An arginine stands out on one surface loop of our target, a Crp family transcriptional regulator from Campylobacterales. Acidic residues flank it, and hydrophobic side chains lie nearby. Our binder is a nanobody. Its structures and outcomes are all computed, with no affinity measurements behind them.

Target sequence: MKNFKFYSLISKENQKILDENSEFVKIPVKTELYRQGDECPNLLFLTKGRVRVVRMHQSGQSILLYYFSQGEQCNVNFTSTFNSIPAIGTAIAETDLEGYMISSSIIAKMFVDDKAFQNYVFDQYAKRIEHMASLIEDIRFLGLDTRLLHFLQSQKSKEINLSHEELADIIGTSREVISRILKSFEKNNIVRLSRKKIELL

Starting nanobody: EVQLVESGGGLVQPGGSLRLSCVGSGRFFESLPVGWYRQAPGQEPEFLARILWFLSTNYADSVKGRFTISRDLAKSTVYLQMDYLKPEDTAVYYCNAESDARDEEAWGQGTQVTVSS

In silico complex, binder last:
Amino acid sequence: MKNFKFYSLISKENQKILDENSEFVKIPVKTELYRQGDECPNLLFLTKGRVRVVRMHQSGQSILLYYFSQGEQCNVNFTSTFNSIPAIGTAIAETDLEGYMISSSIIAKMFVDDKAFQNYVFDQYAKRIEHMASLIEDIRFLGLDTRLLHFLQSQKSKEINLSHEELADIIGTSREVISRILKSFEKNNIVRLSRKKIELL
Amino acid sequence: EVQLVESGGGLVQPGGSLRLSCVGSGRFFESLPVGWYRQAPGQEPEFLARILWFLSTNYADSVKGRFTISRDLAKSTVYLQMDYLKPEDTAVYYCNAESDARDEEAWGQGTQVTVSS
């Protein structure tokens, strides 16, 4: 837990509570952490990796809401912690993950008592709101091919190991549309396609 | 390959309790959603409950409040505690582990639960 900037700012008592009640965990890529509509009794403070949060519509189509990465945790878990509000999306490990898992009840008590921890939580919400505002803008003003290209370019590696189905969930379209766009990108020398791999050229 | 083995079925009187166990093996079993289903003769399979890695759960309305799903990650085991059993709960109970992201699906062999006086 010492790796988090907020840790040195919270009380010594709360530092001890975190250290004594958290468990270090390793979670393999593609693990579903929680599903849209679930109540979540635990929180993850992520030290390595990235989690994708997607939301499914009644039509069966889904869209990326946001990520959370190392140094962060999912704010949906705080909402479930305080008000028993169901998860707004499904959280999927996009990479192998490492972090500290702790009961939401312990975190809820700390939130009431510790102003530095409150500031940390509000900063996490602000980041989520800004990401969702950007998503709304992109949906309103960009075409699907542009959004897919921007997503591929935003990845840490030029080699993308996401399936066409996973990309469809992220962009908010069908697998067939993703496949069609990727073939167009390949024809125009924007990507190279191989078995389960997309290489950005 | 993920393999699942159910146990704990049997004969019980109405109002009684049983705890079913689903022991999983194979790579990534611990990261898979695990669910319980039941099927009575001549009927479609019925979803009962599901549990995920964060121990988040979902229940069918027909069993909510009577059935409890839980998980022991150290033992690679998922439990279904069934309380206040009724004759209509008589069925073969199956556990299932399924992930579209991993393109995996596994079913146990089933365990018979019979609720009769």

Numbering runs sequentially along each chain, not by an antibody scheme. The arginine is target R35, and the nanobody approaches it mainly through CDR2. Edits always refer to the binder, and each variant is compared with the incumbent, the best design so far.

## Variant 1: L55G and R102Y

In CDR2, L55 grazes target P41 and N42. In CDR3, R102 rests on target K30 and hydrogen-bonds to the backbone of target V29. With L55G and R102Y, the binder is predicted to grip worse, and both edits are dropped.

Glycine only brushes target P41, and tyrosine only brushes target K30. The lost backbone hydrogen bond is a plausible cost, though the edits cannot be separated.

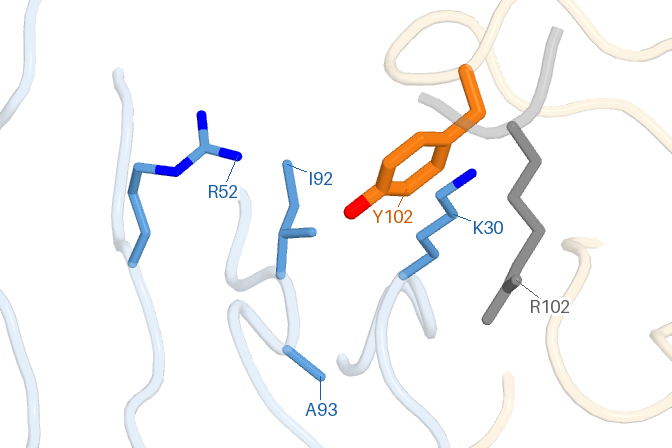
R102Y near target K30 and I92, with the old binder laid onto the new pose, the old side chain gray, the new one orange and target residues blue. Each close-up shows one of several predicted models, with close polar atoms joined by dashes; the text counts only contacts that most of the models share.

## Variant 2: F54L and T57H

Both positions are in CDR2. F54 lies against target L33, N42, L43 and L44, with backbone hydrogen bonds to L33 and N42. T57 hardly reaches target D38 and E39. The F54L, T57H variant looks like a better binder in the prediction and becomes the incumbent.

Leucine keeps the bond to target N42 and meets target M101. Histidine rests on target P41 and pairs its backbone with target E39. Neighboring L55 now sits against target L33, N42, L44 and M101, so the pair may seat the whole loop better.

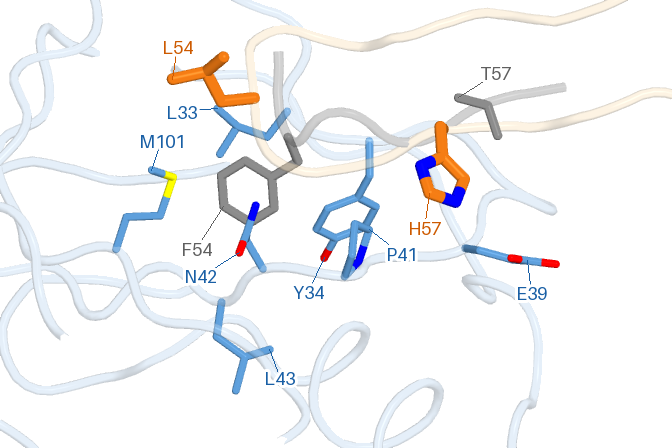
F54L and T57H among target L33, E39, P41, N42 and M101.

## Variant 3: L55I and E98Q

L55 occupies that largely hydrophobic patch, while E98 in CDR3 skims target E32 and R35. With L55I and E98Q, the modelled interaction is preserved, and the incumbent stays.

Isoleucine loses target L44 but gains a backbone bond to target N42, and glutamine hydrogen-bonds to target R35. Binder R50 loses its packing on target R35 and its salt bridge to target D38. Gains and losses may cancel.

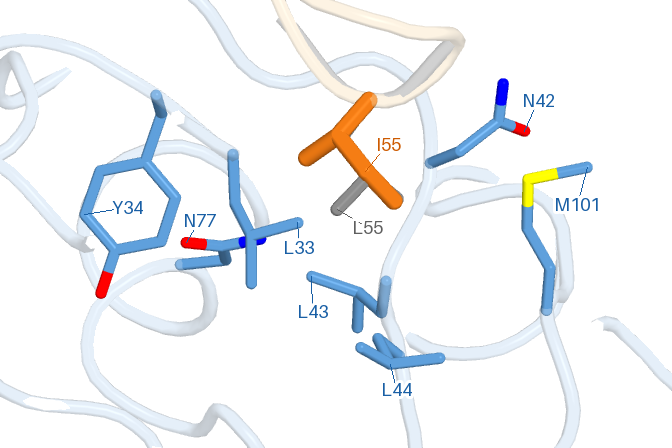
L55I beside target L33, N42, L44 and M101.

## Variant 4: H57Q and S99G

H57 contacts target E39 and P41, whereas S99 in CDR3 has no stable partner. With H57Q and S99G, the predicted grip is worse.

Glutamine keeps the backbone bond to target E39 but loses P41, suggesting that the histidine ring offers useful packing. Glycine makes no steady contact and may loosen CDR3.

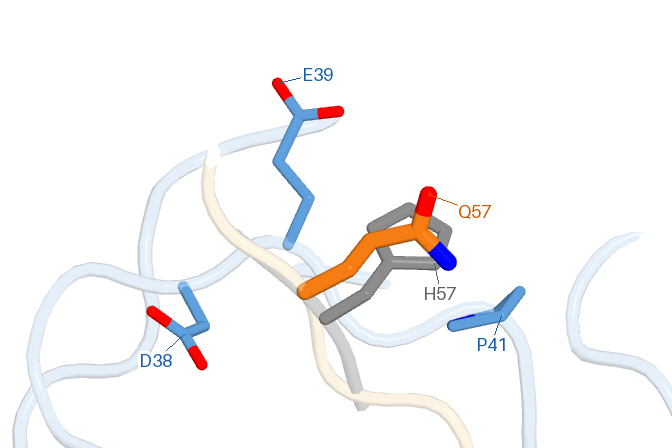
H57Q near target D38, E39 and P41.

## Variant 5: S31A and E98R

S31 in CDR1 rests on target T31, and E98 lightly touches target E32 and R35. The S31A, E98R variant looks neither better nor worse in the model, so neither edit is kept.

Alanine still meets target T31, and arginine finds no steady partner. Apparently neither the serine hydroxyl nor the negative charge at 98 is essential.

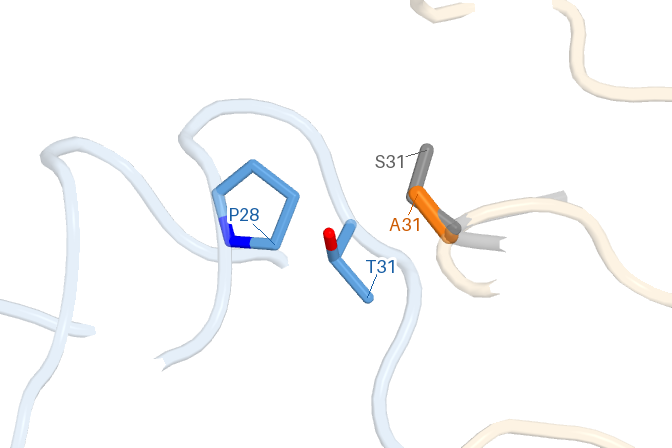
S31A beside target P28 and T31.

## Variant 6: L52W and H57R

L52 in CDR2 lies along target E32, L33, Y34 and R35, and H57 sits by target E39 and P41. With L52W and H57R, the predicted interaction is greatly weakened.

No reliable pose emerges, so we cannot read new contacts. Tryptophan may be too bulky for leucine's place, but arginine could share the blame.

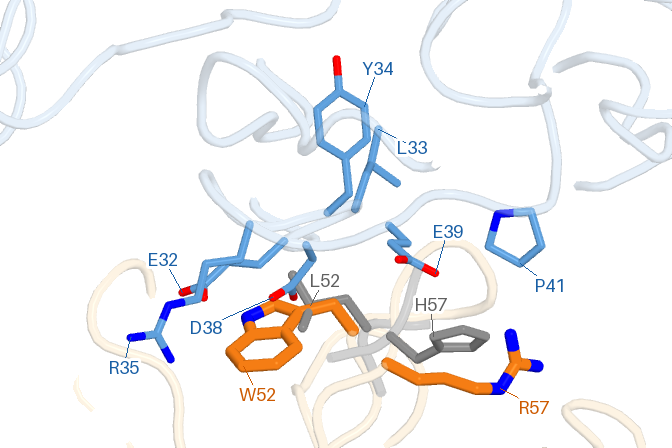
L52W and H57R with target E32 to R35, D38, E39 and P41.

## Variant 7: P33L and H57T

Binder P33 in CDR1 leans on target E32 and R35, and H57 on target P41. With P33L and H57T, which restores the original threonine, the binder is expected to grip worse.

Leucine scarcely reaches proline's partners, and threonine loses both target P41 and the backbone bond to target E39. Binder L52 also slips off target L33. Either edit could be responsible.

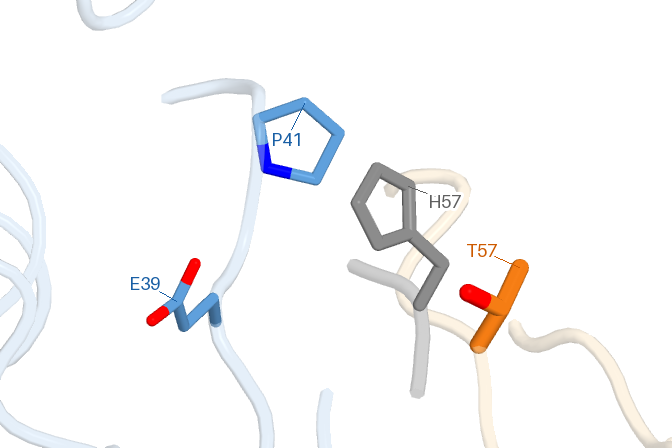
H57T near target E39 and P41.

## Variant 8: N58D and A101Y

N58 in CDR2 hydrogen-bonds to the backbone of target G37, while A101 in CDR3 grazes target K30. The N58D, A101Y variant is predicted to be neither better nor worse, and is set aside.

Aspartate gives up that bond and brings a like charge near target D38. Tyrosine gains packing against target E32 and I92, which may offset the cost.

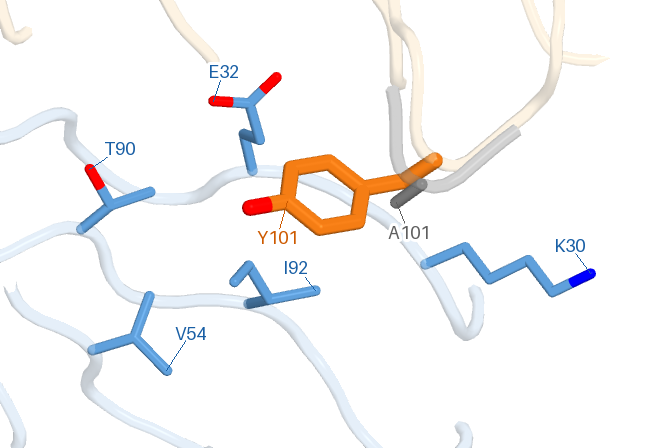
A101Y near target K30, E32 and I92.

## Variant 9: W53F and A101D

W53 in CDR2 covers target V25, I27 and T31, and A101 just reaches target K30. With W53F and A101D, the computed interaction is weakened.

The smaller ring loses target V25. Aspartate forms a salt bridge with target K30, but binder R102 loses its hold on target V29 and K30. The new charge pair may displace more useful contacts.

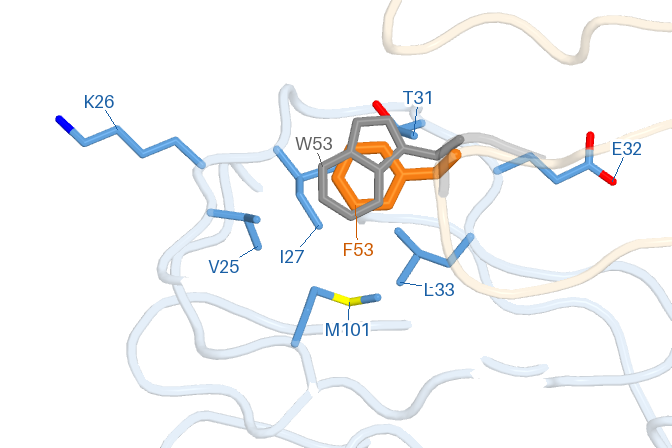
W53F beside target V25, I27 and T31.

## Variant 10: S31P and R50D

S31 touches target T31. R50 in CDR2 packs against target R35 despite their like charges, and forms a salt bridge with target D38. With S31P and R50D, the predicted grip is far worse.

Proline keeps target T31 and adds target P28. Aspartate pairs with target R35 but now faces the like charge of target D38. Charge reversal is the likelier culprit, since it trades one repulsion for another and sacrifices arginine's packing.

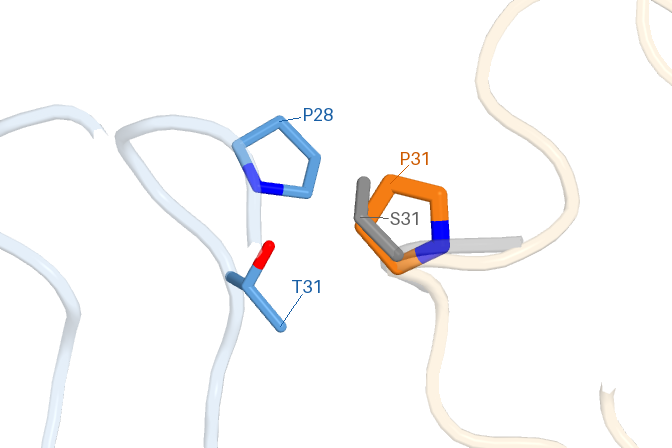
S31P against target P28 and T31.

## Variant 11: L52K and A101G

L52 spans target E32 to R35, and A101 brushes target K30. The L52K, A101G variant looks like a worse binder in the model.

Glycine has no steady contact. Lysine loses packing on target L33, Y34 and R35, and puts positive charge near that arginine. It forms a salt bridge with target D38, but binder R50 loses its own. Hydrophobic contact seems to have been traded for little gain.

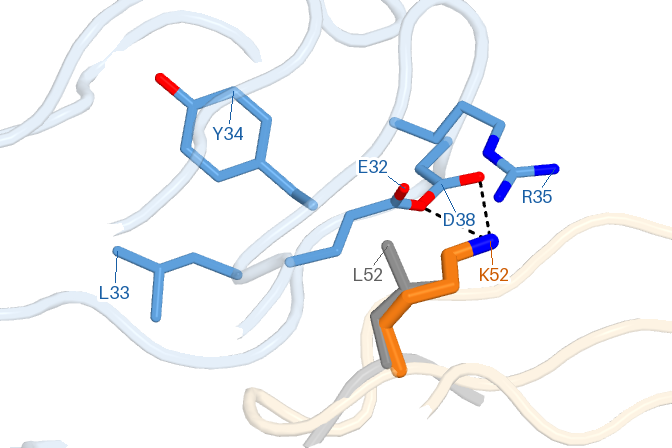
L52K among target E32, L33, Y34, R35 and D38.

## Variant 12: S31N and P33Q

In CDR1, S31 meets target T31, and P33 meets target E32 and R35. With S31N and P33Q, the predicted interaction is weakened.

Asparagine hydrogen-bonds to target T31 and touches target P28, while glutamine hydrogen-bonds to target R35. Exposed hydrogen bonds compete with water, so they may not repay the loss of proline's packing and rigidity.

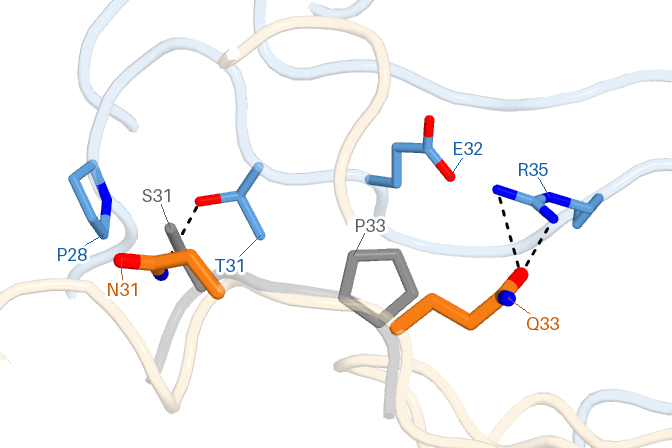
S31N and P33Q near target P28, T31, E32 and R35.

## Variant 13: L54F and L55G

L54 bonds to target N42 through the backbone and touches target M101, while L55 covers target L33, N42, L44 and M101. With L54F and L55G, the binder is predicted to grip worse.

Phenylalanine spreads over target I27, N42, L43, L44 and M101, while glycine skims target E39 and P41. The ring takes over much of the vacated patch, so the contacts do not clearly explain the decline.

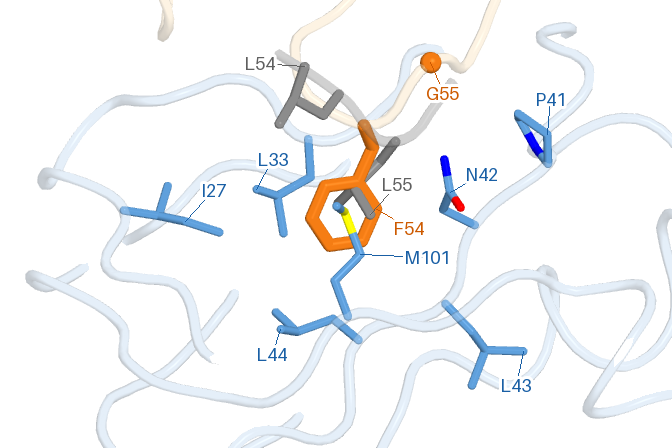
L54F and L55G near target I27, L33, P41, N42, L44 and M101.

## Variant 14: L55I and R102F

L55 sits on the patch around target L33, and R102 holds target V29 and K30. The L55I, R102F variant looks like a far worse binder in the prediction.

Isoleucine remains well packed. Phenylalanine keeps target K30 but cannot donate the hydrogen bond to target V29. Binder R50 also loses target R35 and D38, though that happened in variant 3, where L55I was tolerated. Suspicion therefore falls on R102F.

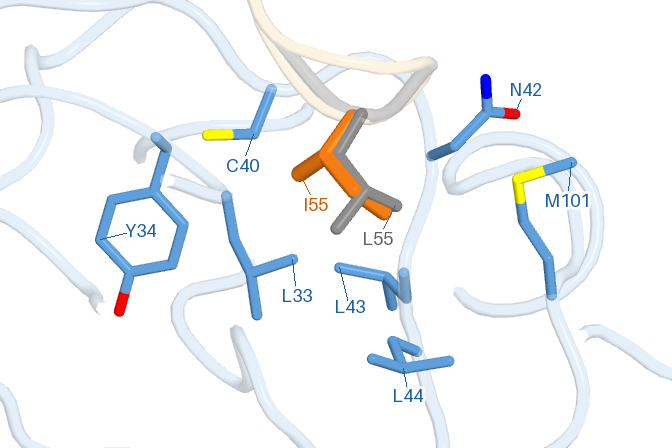
L55I among target L33, Y34, C40, N42 and M101.

## Variant 15: L52H and S56P

L52 lines target E32 to R35. S56 in CDR2 nestles against target Y34, D38 and C40, hydrogen-bonding to D38 and the backbone of target L33. With L52H and S56P, the modelled interaction is greatly weakened.

The model cannot place this binder with confidence. Proline removes the hydroxyl and constrains the backbone, while histidine puts a polar ring in leucine's place. Either might unseat CDR2.

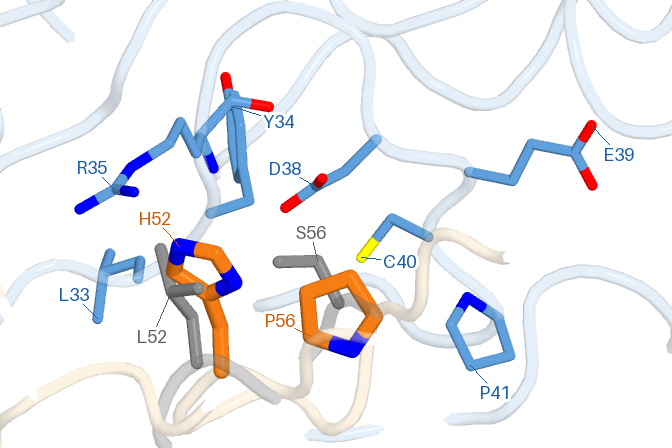
S56P and L52H with target L33, Y34, R35, D38 and C40.

## Variant 16: W53F and L55G

W53 covers target V25, I27 and T31, and L55 covers target L33, N42, L44 and M101. With W53F and L55G, the predicted grip is better, and this variant becomes the incumbent.

Phenylalanine keeps tryptophan's partners, and glycine only grazes target E39 and P41. Binder L54 now reaches target L33 and L44, and binder H57 gains a backbone bond to target D38. Glycine may let the loop settle around the smaller ring. Both edits appeared in losing variants, so their value seems to depend on their companions.

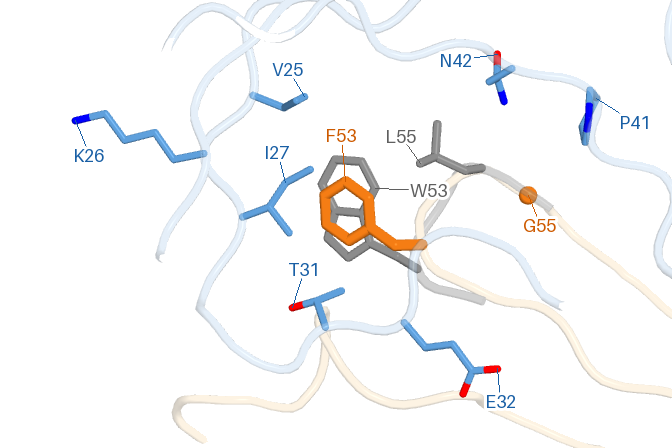
W53F and L55G near target V25, I27, T31, P41 and N42.

## The final design

The best design carries W53F, F54L, L55G and T57H, all in CDR2, and is predicted to bind far better than the start, with a confidently modelled interface.

Final sequence: EVQLVESGGGLVQPGGSLRLSCVGSGRFFESLPVGWYRQAPGQEPEFLARILFLGSHNYADSVKGRFTISRDLAKSTVYLQMDYLKPEDTAVYYCNAESDARDEEAWGQGTQVTVSS

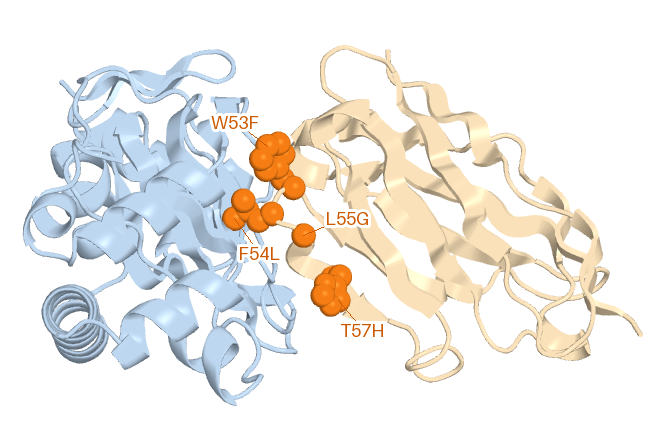
The final complex, with the target pale blue, the binder pale orange and side chains that differ from the start as orange spheres.

## What this target wants

Since edits came in pairs, single-position preferences are inferences. The predictions favor an interface carried by CDR2, with leucine at 52 along target E32 to R35, an aromatic ring at 53 over target V25, I27 and T31, and leucine at 54 against target L33, L44 and M101. Glycine at 55 is favored alongside F53 and L54. Serine at 56 and histidine at 57 supply hydrogen bonds and packing around target D38 and E39.

Around this core, the predictions favor arginine at 50 for target D38, arginine at 102 for the backbone of target V29, and proline at 33. They discourage bulky or polar replacements at 52, proline at 56, aspartate at 50 and aromatics at 102. They also caution against buying a new salt bridge or hydrogen bond at the price of existing packing.